# Design review: a nanobody against a glutaredoxin domain-containing protein

The target was a glutaredoxin domain-containing protein from Gammaproteobacteria.

Target sequence: MSIIRFILGRIILILNQLTLPKPVARTAEQQIQINQLTQQLSLYEMLACPYCVKVRREFFRLGLNITTVDVKKNPAEMDRLVQHGGKFQVPCLKIVAQDDTIWLYESEQIIQHVHALLET

Starting nanobody, numbered sequentially along the chain: QVQLQESGGGLVQPGGSLRLSCAASGRTSSNYVAGWFRQAPGKGREFVASILSPSDITDYTDSVKGRFTISRDNAKNTMYLQMNNLKPEDTATYYCARSRTSFGRGGDEGIDHWGQGTQVTVSS

In silico complex, binder last:
Amino acid sequence: MSIIRFILGRIILILNQLTLPKPVARTAEQQIQINQLTQQLSLYEMLACPYCVKVRREFFRLGLNITTVDVKKNPAEMDRLVQHGGKFQVPCLKIVAQDDTIWLYESEQIIQHVHALLET
Amino acid sequence: QVQLQESGGGLVQPGGSLRLSCAASGRTSSNYVAGWFRQAPGKGREFVASILSPSDITDYTDSVKGRFTISRDNAKNTMYLQMNNLKPEDTATYYCARSRTSFGRGGDEGIDHWGQGTQVTVSS
């Protein structure tokens, strides 16, 4: 295990915490509706991955309560990501629907998807 | 289960336009990734454009941004690629595709369903 990667990960997490964006203000009723829109989403991630931090920062700014799955801490979930998504890559947004499940890779596409979801 | 049929290819002069269509039939899902790939002679298939159903989030390879527009018509189960300002390097067989996984930029990784292809030739 690289000590350099560990130190860089700690720096990223510290800088993220110190620079968190201001979240969107909502009423409790509005937040319940937002939580219902996002309850079928799961973000497959690694805590210190910069692209994962980018996505989590936008989720925080938008006030989204999306389940996160840390694939370093959950080997079974890493296997599911590779088997069903097709590649070992994070961040990946798992989107569950009644008729199928979508595995959406790429931080920019994930961010665009949740923006589109909020506009409906 | 899902069958994809392309149409709209042809011969066009540089600077011209074509609109490709991809009709889907069979068992379909409301939640999918759809898009276009192309293959020039002697090259592998490359990503061109994608659209996510139902959010309509689009993506394009850099060489076609600003010239190509992907869209869909849910009532007709049809996806379109409007190709404007065509160049000789756009000459290829164009394939529509559907997937449960977002498309990779490098190739056809993870694609569930392919069409048969339609030829686009840009020549003076």

All structures and binding changes here came from a computer model's assessment of each variant's interface, not from measurement.

## CDR3 and CDR1 along the target strand

The first design carried R100K in CDR3, where the arginine lay against target D100 and shared a backbone hydrogen bond with target W103. The mutation was predicted to be harmless but brought no gain, so the start remained the running best. Lysine kept both contacts and added a salt bridge to target D100, perhaps offset by binder L52 losing touch with target H113.

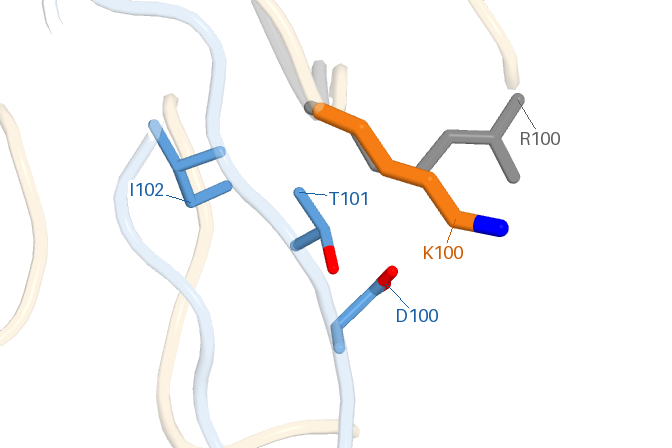
R100K near target D100, T101 and I102, with the old side chain gray, the new one orange and target residues blue. Throughout, dashed lines are the polar contacts of just the one model drawn; only those that persist from model to model count as bonds in the text.

V33F and S102D came together. Binder V33 had touched target I102, while binder S102 hydrogen-bonded to the backbone of target W103 and Y105 and rested on L104. The calculation disfavored the pair, and it was dropped. No reliable pose emerged, so neither the added bulk nor the charge could be singled out.

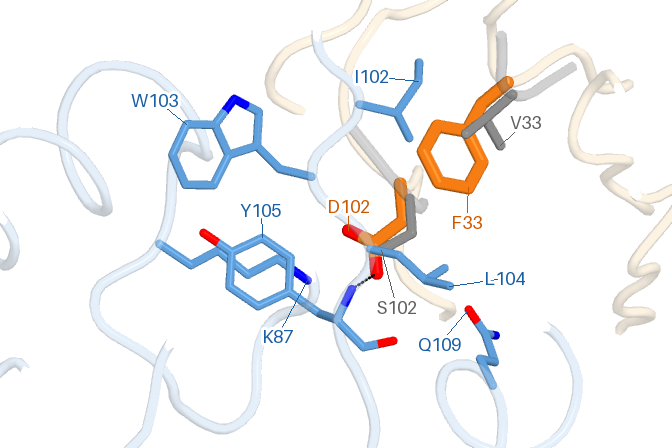
V33F and S102D beside target I102, W103, L104 and Y105.

V33P replaced the same valine next to target I102, alongside D108Y at a CDR3 position with no lasting target contact. This design was predicted to be very harmful and could not be placed with confidence. Proline may have disturbed the binder's backbone, though its effect was not isolated.

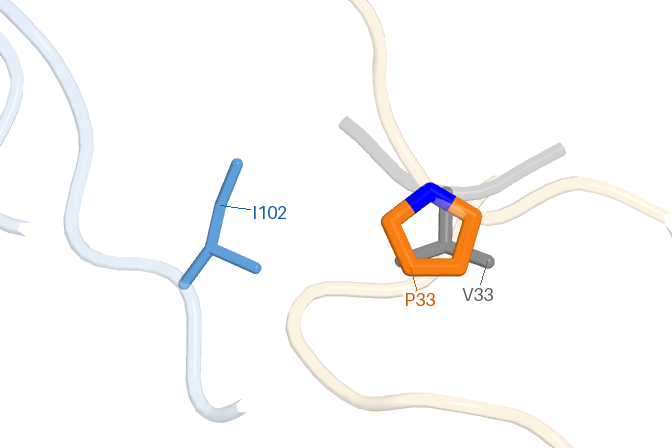
V33P next to target I102.

## The target helix and neighboring strand

S55T changed a CDR2 serine that hydrogen-bonded to H113 in the target helix. It was predicted to be helpful and became the running best. Threonine kept the bond and also nestled against target H113 and A116, probably thanks to its extra methyl group. Binder T101 gained a hydrogen bond to the backbone of target G85, while binder S29 and D59 lost theirs to target D99 and Q109, respectively.

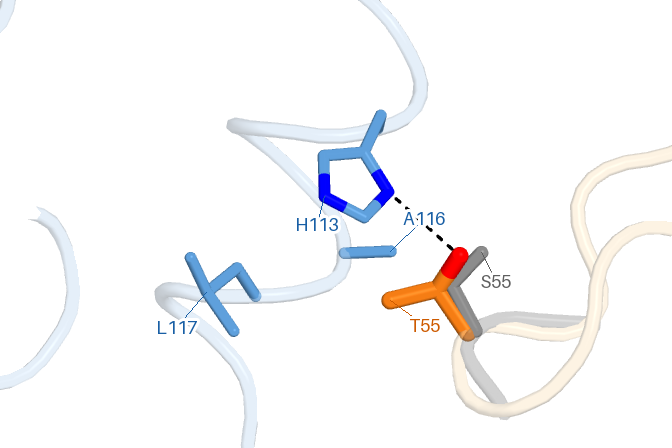
S55T with target H113, A116 and L117.

The next design combined L52F, at a leucine resting on target H113, with S102L, at the serine bonded to the target strand. The calculation strongly disfavored it and gave no dependable pose. Both side chains grew and a hydroxyl was lost, but which change mattered was unclear.

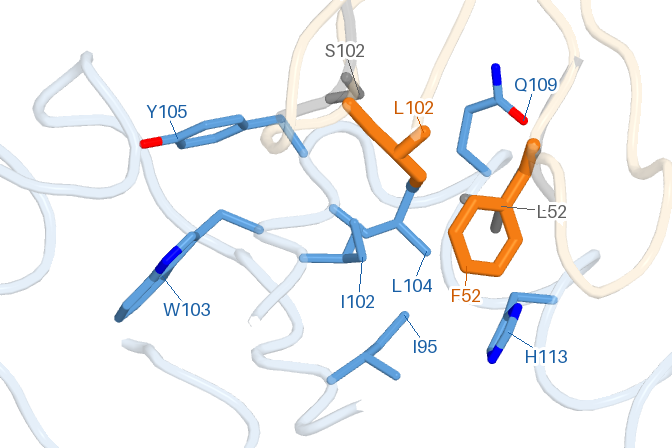
L52F and S102L near target I102, W103, Y105 and H113.

S30F replaced a CDR1 serine that hydrogen-bonded to target D99 through both backbone and side chain. It was predicted to be very harmful. The pose became uncertain, plausibly because a large nonpolar ring cannot replace a hydroxyl beside an acidic loop.

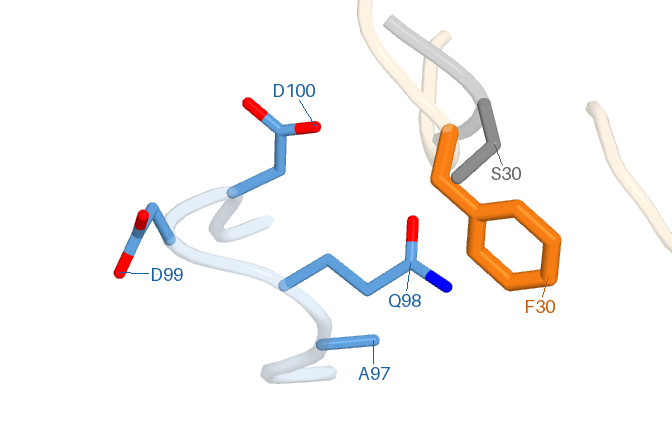
S30F beside target A97, Q98, D99 and D100.

L52Y altered only the leucine lying on target H113. This mutation was heavily disfavored by the calculation. No trustworthy contacts remained to inspect, but together with the L52F design it suggested little room for an aromatic ring.

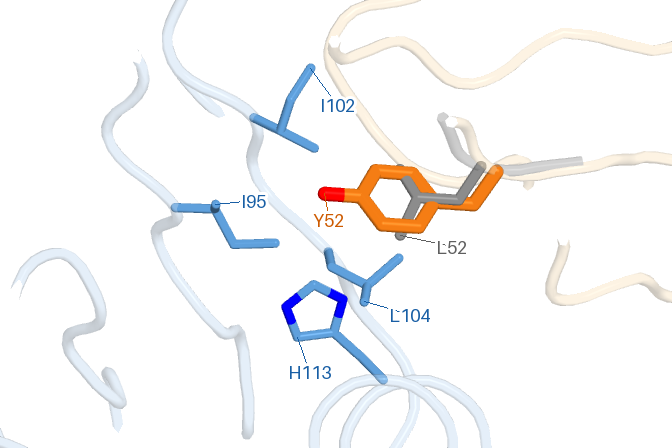
L52Y among target I95, I102, L104 and H113.

L52F was then paired with S102R, again changing the binder's contacts with target H113 and with W103 through Y105. The pair was predicted to be very harmful. No convincing pose was found, and since a ring at binder position 52 might have sufficed for that, arginine's share was unknown.

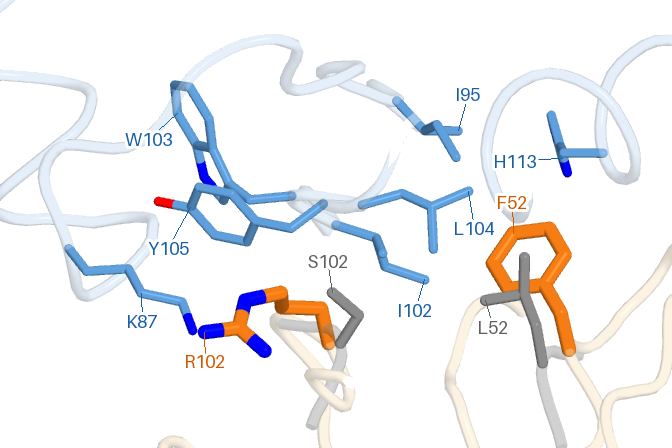
L52F and S102R near target K87, W103, Y105 and H113.

S102T added a methyl group to the serine that bonded to target W103 and Y105 and touched L104. The calculation strongly disfavored it, leaving the binder without a reliable placement. A hydroxyl alone was evidently not enough, and the site may depend on serine's particular fit against the strand.

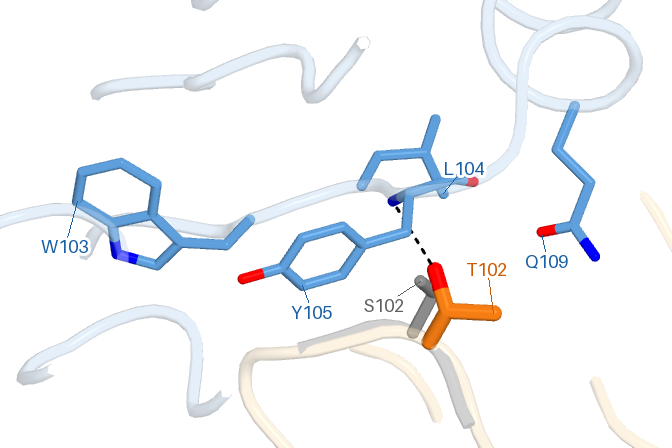
S102T with target W103, L104, Y105 and Q109.

N31G and S102G removed two binder side chains, one touching target A97 and I102 and the other bonded to the backbone of target Y105. Their joint effect was predicted to be very harmful. The pose was unresolved, and either lost contacts or more flexible loops could have contributed.

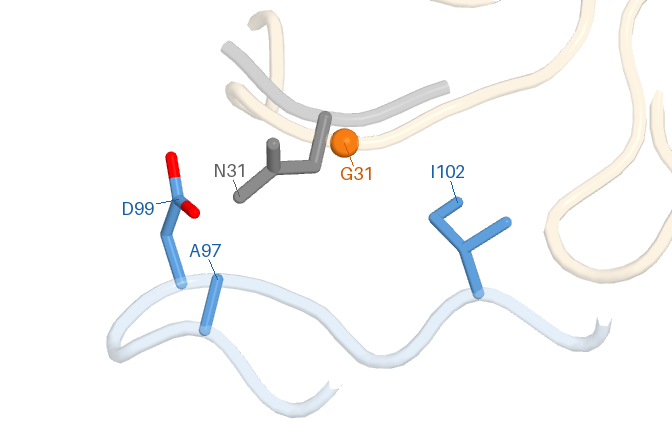
N31G, laid onto the earlier design's pose, near target A97, D99 and I102.

## The rim and center of the interface

G110Y, made on the running best with S55T, changed a CDR3 glycine that had no consistent target contact. The calculation favored it, and it was carried forward. The tyrosine lay against target G86, although binder S30 lost a hydrogen bond to target D99. Glycine leaves its backbone accessible, so the target loop probably offered a good surface for a flat ring.

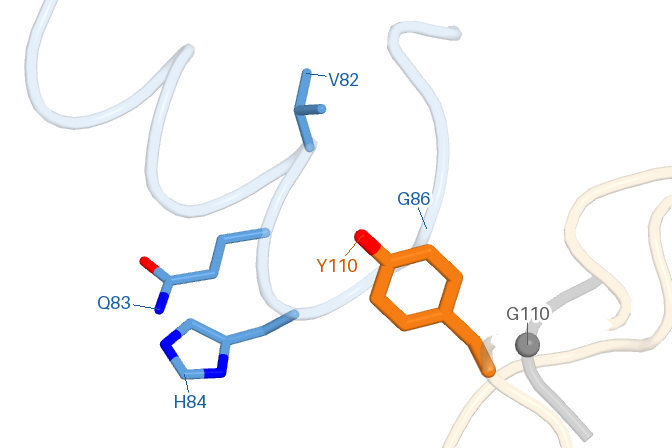
G110Y near target V82, Q83, H84 and G86.

N31A was combined with R100K. The asparagine had touched target A97 and I102, and the arginine by now made only its backbone bond to target W103. The pair was predicted to be helpful, and both joined the running best. Binder A31 retained only the target I102 contact, while binder K100 kept the backbone bond and reached target D100. Binder S30 regained its bond to target D99, and binder L52 lost a contact with target L104. Lysine plausibly suited the nearby aspartate, but R100K alone had made no difference in the starting design, so the credit could not be divided.

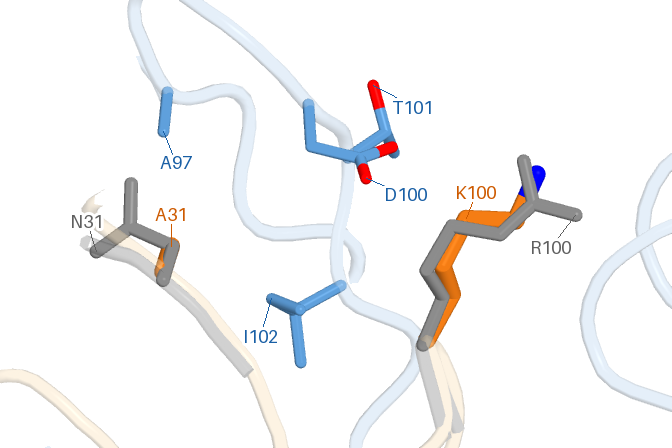
N31A and R100K with target A97, D100, T101 and I102.

L52R and T101I replaced the leucine on target H113 and a CDR3 threonine that touched target G85 and hydrogen-bonded to the backbone of G85 and W103. This design was sharply disfavored by the calculation and had no credible pose. Burying a charge and removing a bonded hydroxyl were both possible causes.

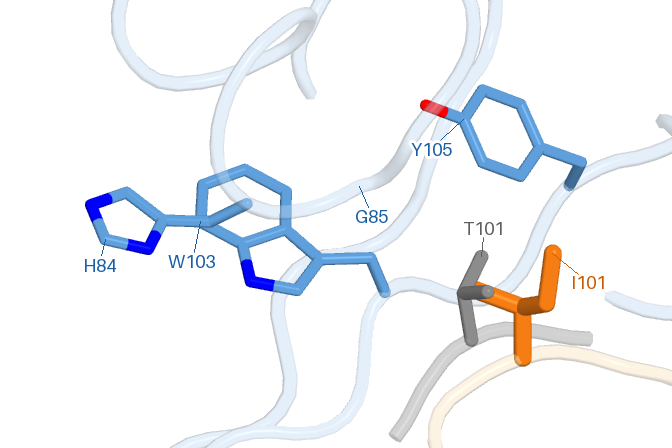
Binder T101I near target H84, G85, W103 and Y105.

P54I and S99G changed a CDR2 proline with no stable target contact and a CDR3 serine that only grazed target I102. Predicted to be helpful, this design became the running best. Binder I54 settled against target I95 and H113, while binder G99 stayed marginal. Binder L52 gained contact with target I102, and binder S102 shifted its packing from target L104 to Y105. The new hydrophobic contact seemed the likelier explanation, but glycine could also have helped CDR3 adjust.

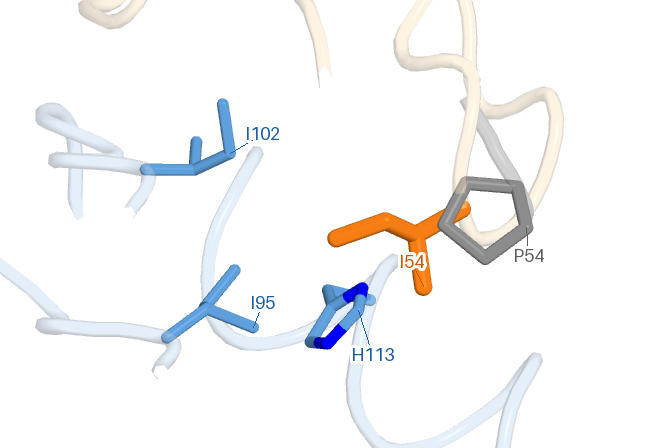
P54I with target I95, I102 and H113.

Y32K replaced a CDR1 tyrosine that just brushed target I102. It was predicted to be very harmful, and the complex could not be modelled reliably. So faint a contact did not explain the result, though the ring may have supported the binder's own loops.

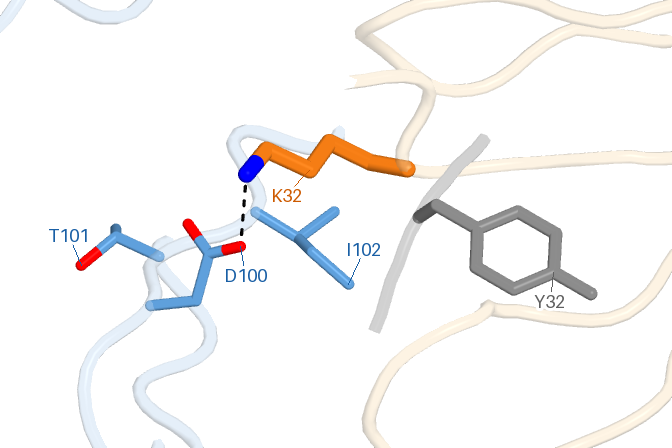
Y32K near target D100, T101 and I102.

## The strand edge and acidic loop

S102I changed the serine that bonded to the backbone of target W103 and Y105 and now leaned on Y105. The calculation disfavored it. Isoleucine touched target Y105, E106 and Q109 but made neither hydrogen bond, and binder T58 and T101 lost their respective bonds to target Q109 and G85. The wider packing apparently did not repay those losses.

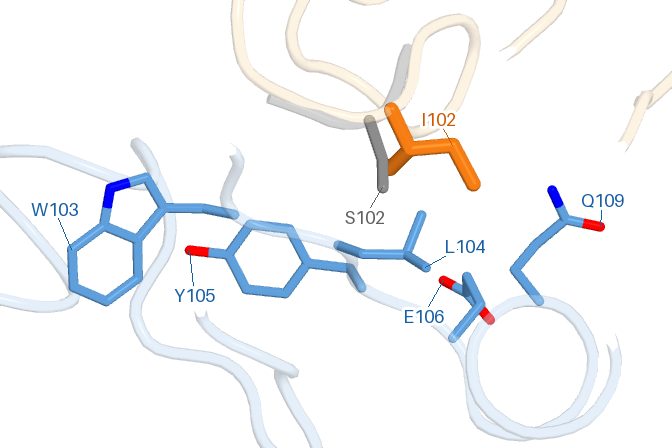
S102I with target W103, Y105, E106 and Q109.

T101I and S102F replaced the neighboring CDR3 residues that bonded to the target backbone at G85, W103 and Y105. The combination was predicted to be harmful. Binder I101 touched target G85 and Y105, while binder F102 kept the backbone bond to target W103 and met L104 and Q109. Binder I57 also reached target L104, but binder T58 lost its bond to target Q109. The bonds from both hydroxyls were gone, suggesting that this stretch of target backbone preferred polar partners.

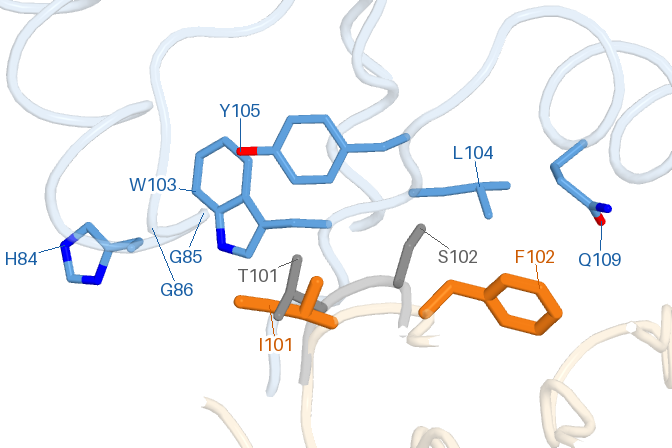
Binder T101I and S102F near target G85, W103, L104, Y105 and Q109.

S29R and I54Y changed a serine that was again hydrogen-bonded to target D99 and the isoleucine on target I95 and H113. The calculation strongly disfavored the pair. Binder R29 formed a salt bridge with target D100, and binder Y54 added target A97 to the isoleucine's contacts. Binder S30 switched its hydrogen bonds from target D99 to D100, binder A31 also bonded to that D100, and binder T58 lost its bond to target Q109. CDR1 may have been drawn into a poorer alignment, although either mutation could have been responsible.

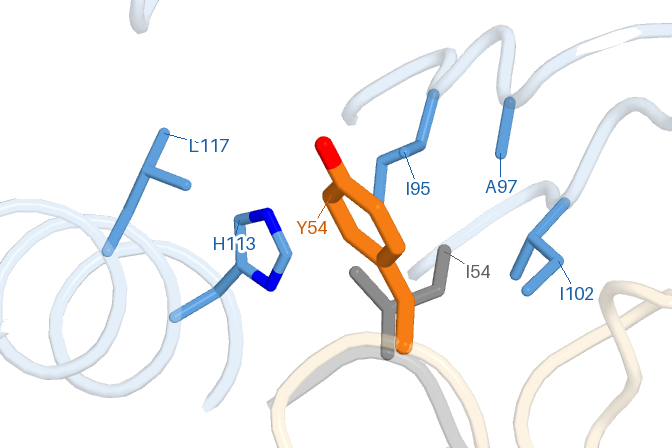
I54Y among target I95, A97, I102, H113 and L117.

## The whole interface

The best design overall carried N31A, P54I, S55T, S99G, R100K and G110Y. The calculation strongly favored it over the start and modelled its interface with confidence.

Final sequence: QVQLQESGGGLVQPGGSLRLSCAASGRTSSAYVAGWFRQAPGKGREFVASILSITDITDYTDSVKGRFTISRDNAKNTMYLQMNNLKPEDTATYYCARGKTSFGRGGDEYIDHWGQGTQVTVSS

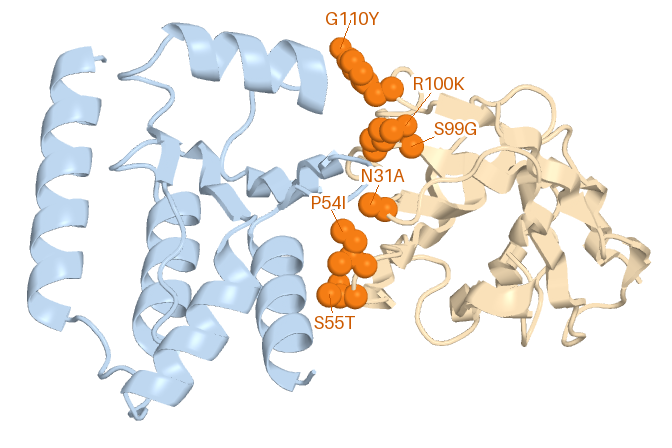
The final complex, with the target pale blue, the binder pale orange and side chains that differ from the start as orange spheres.

The predictions favored a binder whose CDR3 paired with the target strand at W103. That meant a positive side chain at binder position 100 beside target D100, and small hydroxyl residues, binder T101 and S102, bonding to target backbone. Every design that replaced S102 was disfavored, even with threonine.

Against the target helix and nearby I95 and I102, the predictions favored aliphatic side chains at binder positions 52 and 54, with threonine at 55 both bonding to and touching target H113. Binder I57, T58 and D59 met target Q109 but were never varied. At the edges, the favored designs kept binder S29 and S30 by target D99, accepted alanine at binder position 31, and placed binder Y110 on target G86.

The predictions argued against aromatic rings at binder positions 30 and 52 and lysine at 32. Less certainly, because these came only in pairs, they also argued against replacing binder V33 or T101, and against L52R or S29R with I54Y. Added packing tended to be favored when it left the hydrogen bonds to the target strand intact and CDR1 aligned with target D99.